The problem at this site was how to cover exposed hydrophobic side chains and the edge of a beta strand while accommodating the arginines and glutamates around them. The target was a bacterial Fe2OG dioxygenase domain-containing protein, possibly a single domain of it, and the binder was a nanobody, numbered sequentially along its chain. All structures and all changes in binding described here were computed, and none was confirmed by measurement.

Target sequence: MASALSACGRGRSLAERLAEAEVFSRPPDQLIVHEYEPGQGISAHVDAPAFGSVIASLSLGSAVEVELRWRELRVQRLIAPGSLLILSGLARSRFTHAIPARKSDPLPEGGRQQRGRRVSLTFRTVTR

Starting nanobody: QVQLQESGGGSVQPGGSLTLSCAASGYISSDAVMGWFRQAPGKENEGVAAIDGRTGRITYADSVKGRFTISRDNAKDTVYLRMNSLKPEDTAIYYCASFQFVLSGGPPRDYWGQGTQVTVSS

Predicted structure:
Amino acid sequence: MASALSACGRGRSLAERLAEAEVFSRPPDQLIVHEYEPGQGISAHVDAPAFGSVIASLSLGSAVEVELRWRELRVQRLIAPGSLLILSGLARSRFTHAIPARKSDPLPEGGRQQRGRRVSLTFRTVTR
Amino acid sequence: QVQLQESGGGSVQPGGSLTLSCAASGYISSDAVMGWFRQAPGKENEGVAAIDGRTGRITYADSVKGRFTISRDNAKDTVYLRMNSLKPEDTAIYYCASFQFVLSGGPPRDYWGQGTQVTVSS
Repeated sequence: MASALSACGRGRSLAERLAEAEVFSRPPDQLIVHEYEPGQGISAHVDAPAFGSVIASLSLGSAVEVELRWRELRVQRLIAPGSLLILSGLARSRFTHAIPARKSDPLPEGGRQQRGRRVSLTFRTVTR
Repeated sequence: QVQLQESGGGSVQPGGSLTLSCAASGYISSDAVMGWFRQAPGKENEGVAAIDGRTGRITYADSVKGRFTISRDNAKDTVYLRMNSLKPEDTAIYYCASFQFVLSGGPPRDYWGQGTQVTVSS
């Protein structure tokens, strides 16, 4: 697959483009690549403070629902392939984020969308 | 630059009703989540209700379900919180906030109002 890793290796890197777009104040220096099969998720958490004030995750392949929670308040986003999820401010520091472990996600208009294989590219800054 | 302004707070007796308003003085992205948060004396901030501008989904804290209703008037860029059957434990400063989580143009920004006091006591 043509990946963001390929684009980062030869030209203006995706990390540099994120800084130019002001998503990060400087190019992020960590990239984590994860692959998910349908049914796999991530338990609710807040990323460790050592990874800076902004986290950005590029989704490829299949759509997935992300859930953000602050106590009992819940917000869901269906993250389309090719979209960038940015966690900053309260979304980074106060809301937990999770991907429910299930094989399909509810659609806003009703019904459900089946998950396929998904790849995420997560960019962070190490604050040390 | 967006500013959020709450209004409609005040004092009521237990069982009473109030409606809070939050007006935006500027553009709020259609992808934004608008919500109400509260801080009671000596307690941490807690989420009360939110409406997702992108999907129209609404969520409430369990402690207010069935008593509070969030709504949005898109024509006026105003979000409301109708509070019925108020209890002393609802006493707090209520804040309106706007959040954005998925990039649609530039970095997302959080906006918060100044807060409005709600007091429930006999």

In the starting model, the binder's CDR3 lay along target I86, with F101 pairing backbone to backbone with that residue. Binder framework residues covered target W70, L73 and L90, while binder D31, D52 and R54 gathered around target R77. Each candidate was built on the incumbent, the best design up to that point, and compared with it.

Under the first candidate, A50->F with D52->W in CDR2, interaction with the target was predicted to be strongly disfavoured. A50 had rested against target L73, and D52 had formed a salt bridge with target R77. The candidate gave no reliable bound model, so its new contacts were unknown. Crowding by two large rings and loss of the charge pair were both plausible causes.

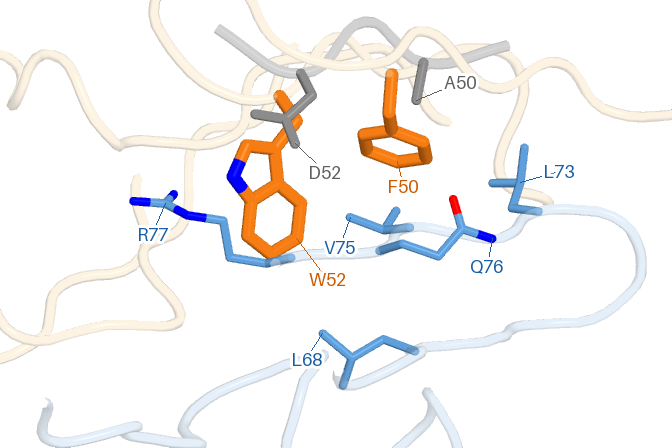
Binder A50->F and D52->W near target L73, V75 and R77, with old side chains gray, new ones orange and target residues blue. Throughout, dashed lines are the polar contacts of just the one model drawn; the discussion ignores those that don't recur across predictions.

V102->T with L103->F, in CDR3, was a predicted gain for binding. V102 had leaned on target R77, whereas T102 only grazed I79, L84 and I86. L103 had contacted target I86 alone; F103 kept that contact, reached A4, A21, V23 and L84, and formed a backbone hydrogen bond with L84. Binder P107 also picked up target V23. The broader ring probably suited this hydrophobic patch, although neither substitution was tested alone. Both were carried forward.

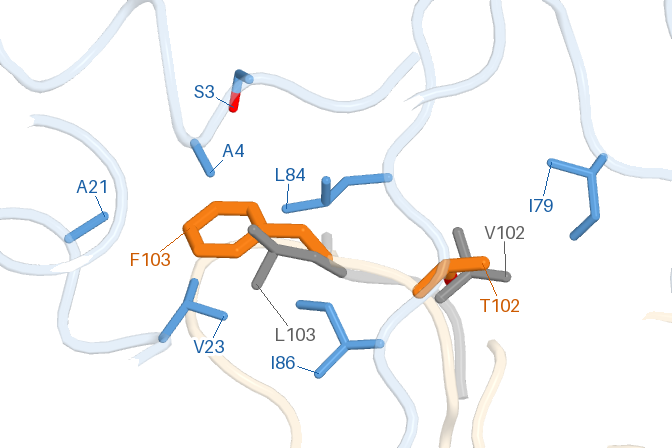
Binder V102->T and L103->F beside target A21, V23, L84 and I86.

Following R57->T in CDR2 and P107->A in CDR3, the binder was expected to bind much less tightly. R57 had hydrogen-bonded to target Q76, and P107 had lain against target E22 and V23. No dependable pose emerged. Alanine offers less surface and more backbone freedom than proline, which may have unsettled the loop, but the threonine could also have contributed.

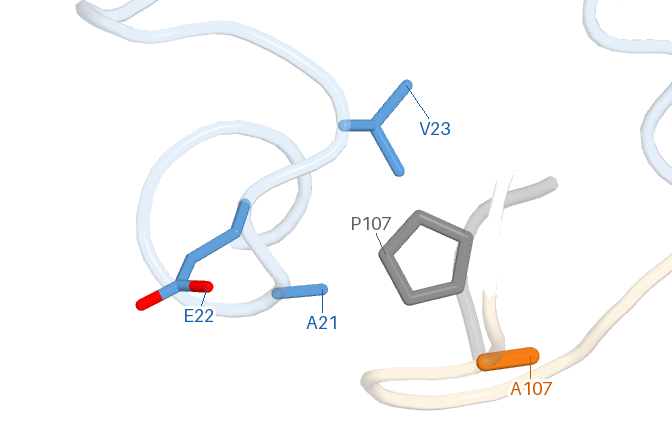
Binder P107->A beside target A21, E22 and V23.

The candidate carrying D31->Q in CDR1 and D52->Y in CDR2 fell far short of the incumbent in predicted binding. Both aspartates had engaged target R77, D31 through a backbone hydrogen bond and D52 through its salt bridge. Again the binder could not be placed with confidence. Removing two negative charges beside an arginine was a likely cause, with the bulk of tyrosine another possibility.

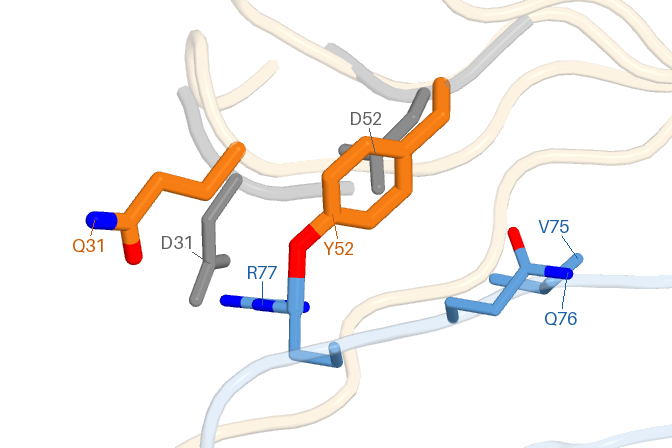
Binder D31->Q and D52->Y near target V75, Q76 and R77.

With D31->Q and the CDR3 substitution F99->M, the modelled interaction was disfavoured. Q31 preserved the backbone hydrogen bond to target R77, and M99 touched target L90 and F95 just as F99 had. Only the contact between binder P107 and target V23 disappeared, so the contacts explained little. Since Q31 allowed a bound model here, the previous candidate's lack of one probably owed something to Y52.

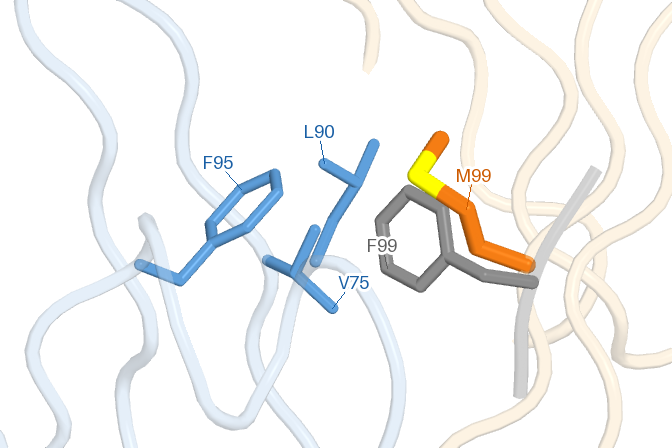
Binder F99->M beside target V75, L90 and F95.

R54->L in CDR2 with G106->P in CDR3 was a large predicted gain. R54 had only brushed target R77, placing like charges close together, whereas L54 settled against it. Position 106 made no lasting target contact as either glycine or proline. Relief of repulsion and a stiffer CDR3 were both reasonable explanations, and the pair did not separate them. The gain came even though binder A50 lost target L73 and binder F101 lost target A91. This candidate became the incumbent.

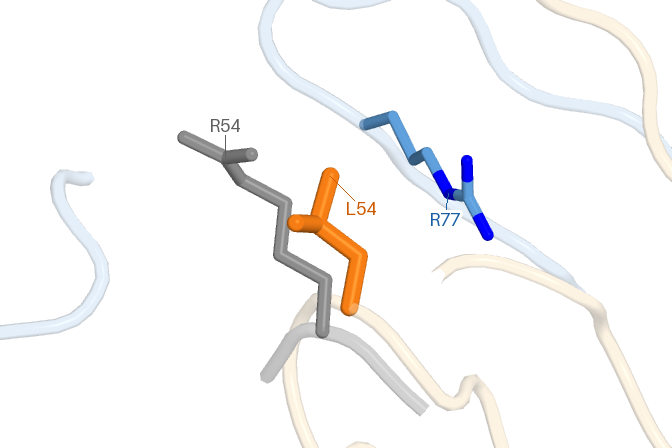
Binder R54->L beside target R77.

After T102->S and P108->L in CDR3, the binder was predicted to hold the target far less tightly. T102 had lightly touched the target around L84 to I86; S102 contacted I86 and bonded to its backbone. Binder P108 had sat on I86, but L108 merely skimmed target S88. Binder F101 and F103 lost their backbone bonds to I86 and L84, and F103 exchanged target V23 for I79 and L85. The loop appeared to have slipped along the strand, and new contacts, including binder P106 with target E22, did not compensate.

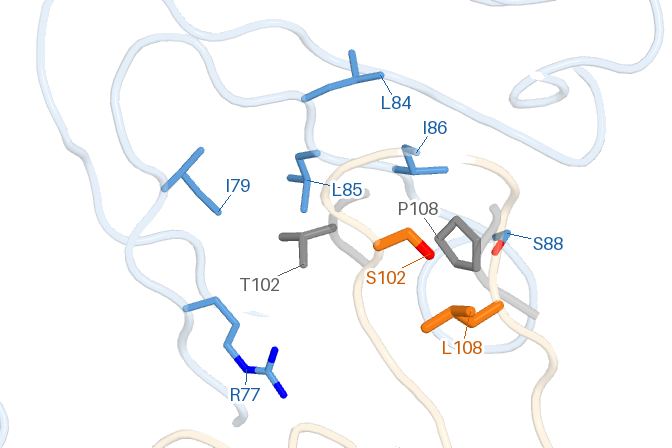
Binder T102->S and P108->L near target L84, L85, I86 and S88.

The binder carrying V33->P in CDR1 and T59->S in CDR2 underperformed the incumbent by a wide margin in computed binding. P33 contacted target V75 as valine had. S59 kept threonine's contacts with target L73 and R74, including the hydrogen bond to the R74 backbone, but lost the bond to the E72 backbone. So small a change hardly explained the result; proline may have strained the binder's own backbone.

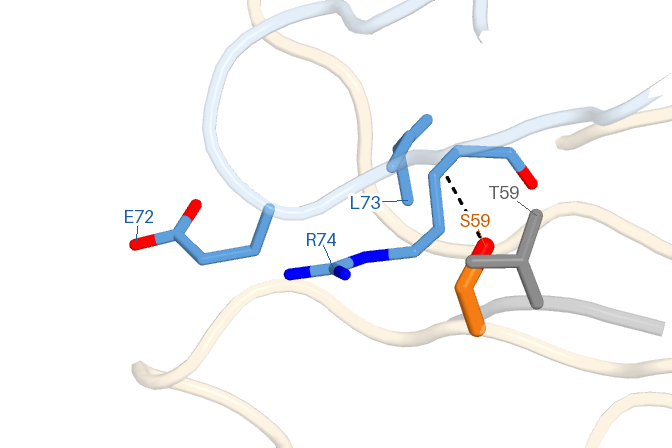
Binder T59->S beside target E72, L73 and R74.

Under F103->G and P108->G in CDR3, interaction was predicted to be disfavoured. G103 retained the backbone bond to target L84 but gave up the ring's contacts with M1, V23, L84 and I86. G108 left target I86 and only grazed S88. Binder P107 moved from target E22 to I86, and binder P106 took over E22. Strand pairing thus survived in part, but lost hydrophobic cover and added flexibility probably carried a cost.

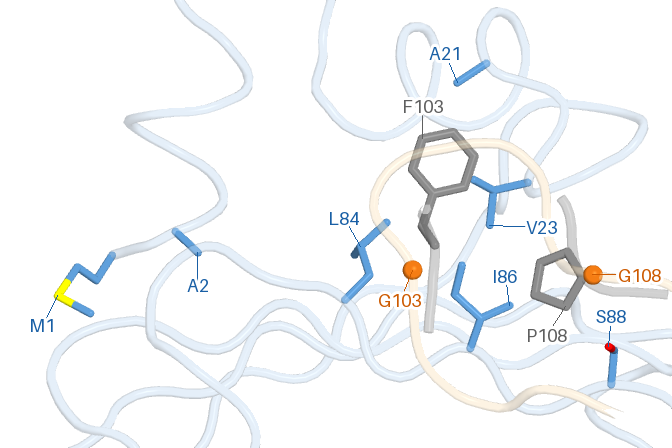
Binder F103->G and P108->G near target V23, L84, I86 and S88.

R57->W with T59->D, in CDR2, was roughly binding-neutral in the prediction. R57 had made a salt bridge with target E65 and a hydrogen bond to the Q76 backbone; W57 instead lay across R74, V75 and Q76. D59 kept its contact and backbone bond with target R74 but let go of E72 and L73, while binder A50 regained L73. New packing may have offset the lost polar bonds. The incumbent stayed.

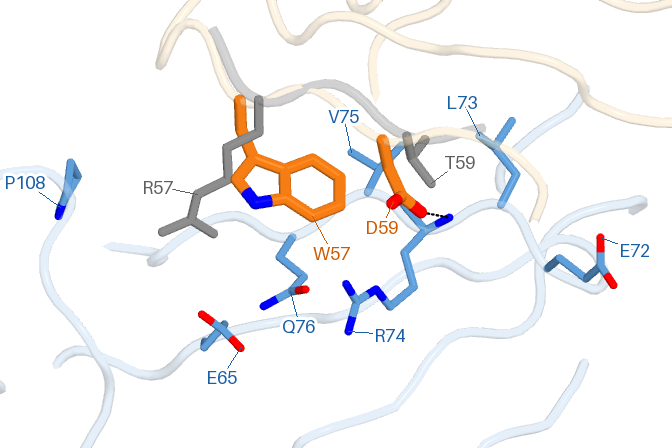
Binder R57->W and T59->D near target E65, E72, R74 and Q76.

Following R57->P and T59->N, the binder was expected to bind more tightly. P57 surrendered the same arginine bonds and scarcely reached target Q76. N59 also released E72 and L73 and held R74, but added a hydrogen bond to Q76, a role suited to an amide that both donates and accepts. Binder A50 regained target L73, S63 made a backbone bond with E72, and T102 met L85, although L54 left R77. The new bonds or a more rigid CDR2 could have been responsible. Both substitutions were kept.

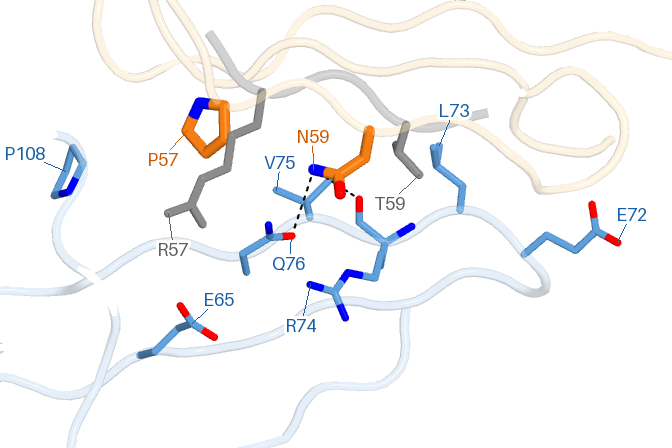
Binder R57->P and T59->N near target E65, E72, R74 and Q76.

The candidate with F101->R and F103->Y in CDR3 trailed the incumbent badly in predicted binding. F101 had nestled among target L68, V75, R77 and L85, and F103 had covered A21, V23, L84 and I86. No trustworthy complex was obtained. A positive charge among hydrophobic residues and next to R77 seemed the likelier cause, though the added hydroxyl at 103 could not be excluded.

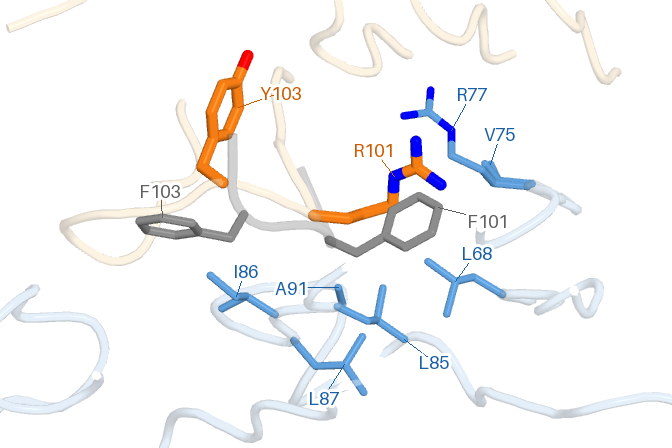
Binder F101->R and F103->Y, with target L68, V75, R77, L85 and I86.

With Q100->L and F101->Y in CDR3, the computed interaction was strongly disfavoured. Q100 had been marginal, brushing target I86 and A91, while L100 reached L68. Y101 kept the backbone bond to target I86 but lost the side-chain contacts of phenylalanine. Binder N59 lost its bond to target Q76, binder F37 shifted from L73 to L90, and other contacts rearranged. The pocket may have rejected the hydroxyl, or leucine may have displaced the ring.

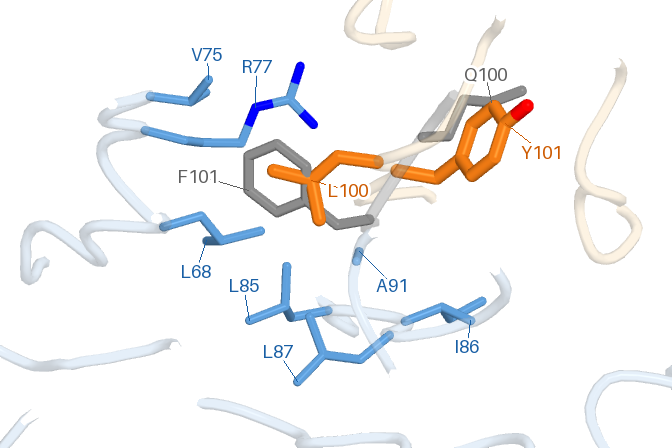
Binder Q100->L and F101->Y near target L68, V75, L85 and I86.

T102->N with P108->G was a large predicted loss. In this incumbent T102 hydrogen-bonded to target R77 and contacted L85; N102 only skimmed L84 to I86. G108 again abandoned target I86. The binder also lost the D31 salt bridge to R77, the N59 bond to Q76 and the F103 contact with V23. Gains elsewhere, including a salt bridge from binder E44 to target R71, were apparently insufficient.

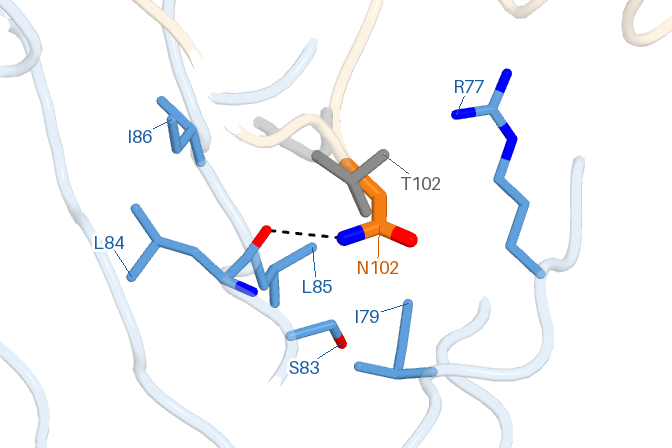
Binder T102->N near target R77, L84, L85 and I86.

Following Q100->R and F101->P, the binder was predicted to bind far less tightly. R100, like glutamine, hardly touched target I86. P101 retained target L68, R77 and the backbone bond to I86, but no longer reached V75 or L85. Binder D31 lost its salt bridge to R77, and binder P107 left target E22. Proline probably underfilled the pocket, and the extra positive charge may have added to the cost.

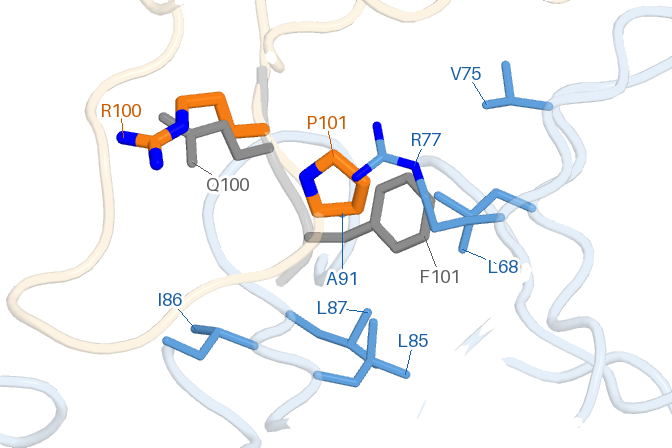
Binder Q100->R and F101->P near target L68, V75, R77 and L85.

The best design overall came from the eleventh candidate and carried R54->L, R57->P, T59->N, V102->T, L103->F and G106->P. Its interface was modelled with confidence, and its predicted binding was far better than that of the start.

Final nanobody: QVQLQESGGGSVQPGGSLTLSCAASGYISSDAVMGWFRQAPGKENEGVAAIDGLTGPINYADSVKGRFTISRDNAKDTVYLRMNSLKPEDTAIYYCASFQFTFSGPPPRDYWGQGTQVTVSS

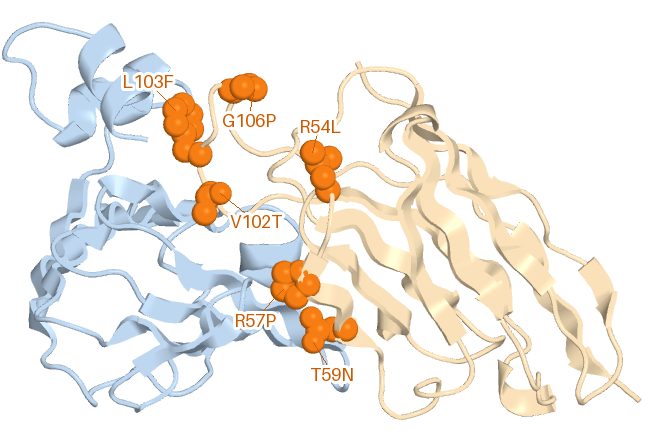
The final complex, with the target pale blue, the binder pale orange and side chains that differ from the start as orange spheres.

The predictions favoured a CDR3 paired with the backbone of target L84 and I86, with binder F101 filling the pocket by target L68, V75 and L85, and binder F103 covering A21 and V23. They favoured threonine at binder 102 and prolines at 106 to 108. Target R77 was best served by acidic residues at binder 31 and 52 and leucine at 54, and target R74 and Q76 by asparagine at 59 alongside proline at 57; the salt bridge to target E65 was dispensable. Binder F37, F99 and W112 supplied aromatic cover over the target's W70, L73, L90 and F95 region. The predictions argued against bulky rings at binder 50 and 52, proline at 33, positive charge near target R77, and replacing F101 or P108. Because substitutions always came in pairs, each single-position preference remained an inference.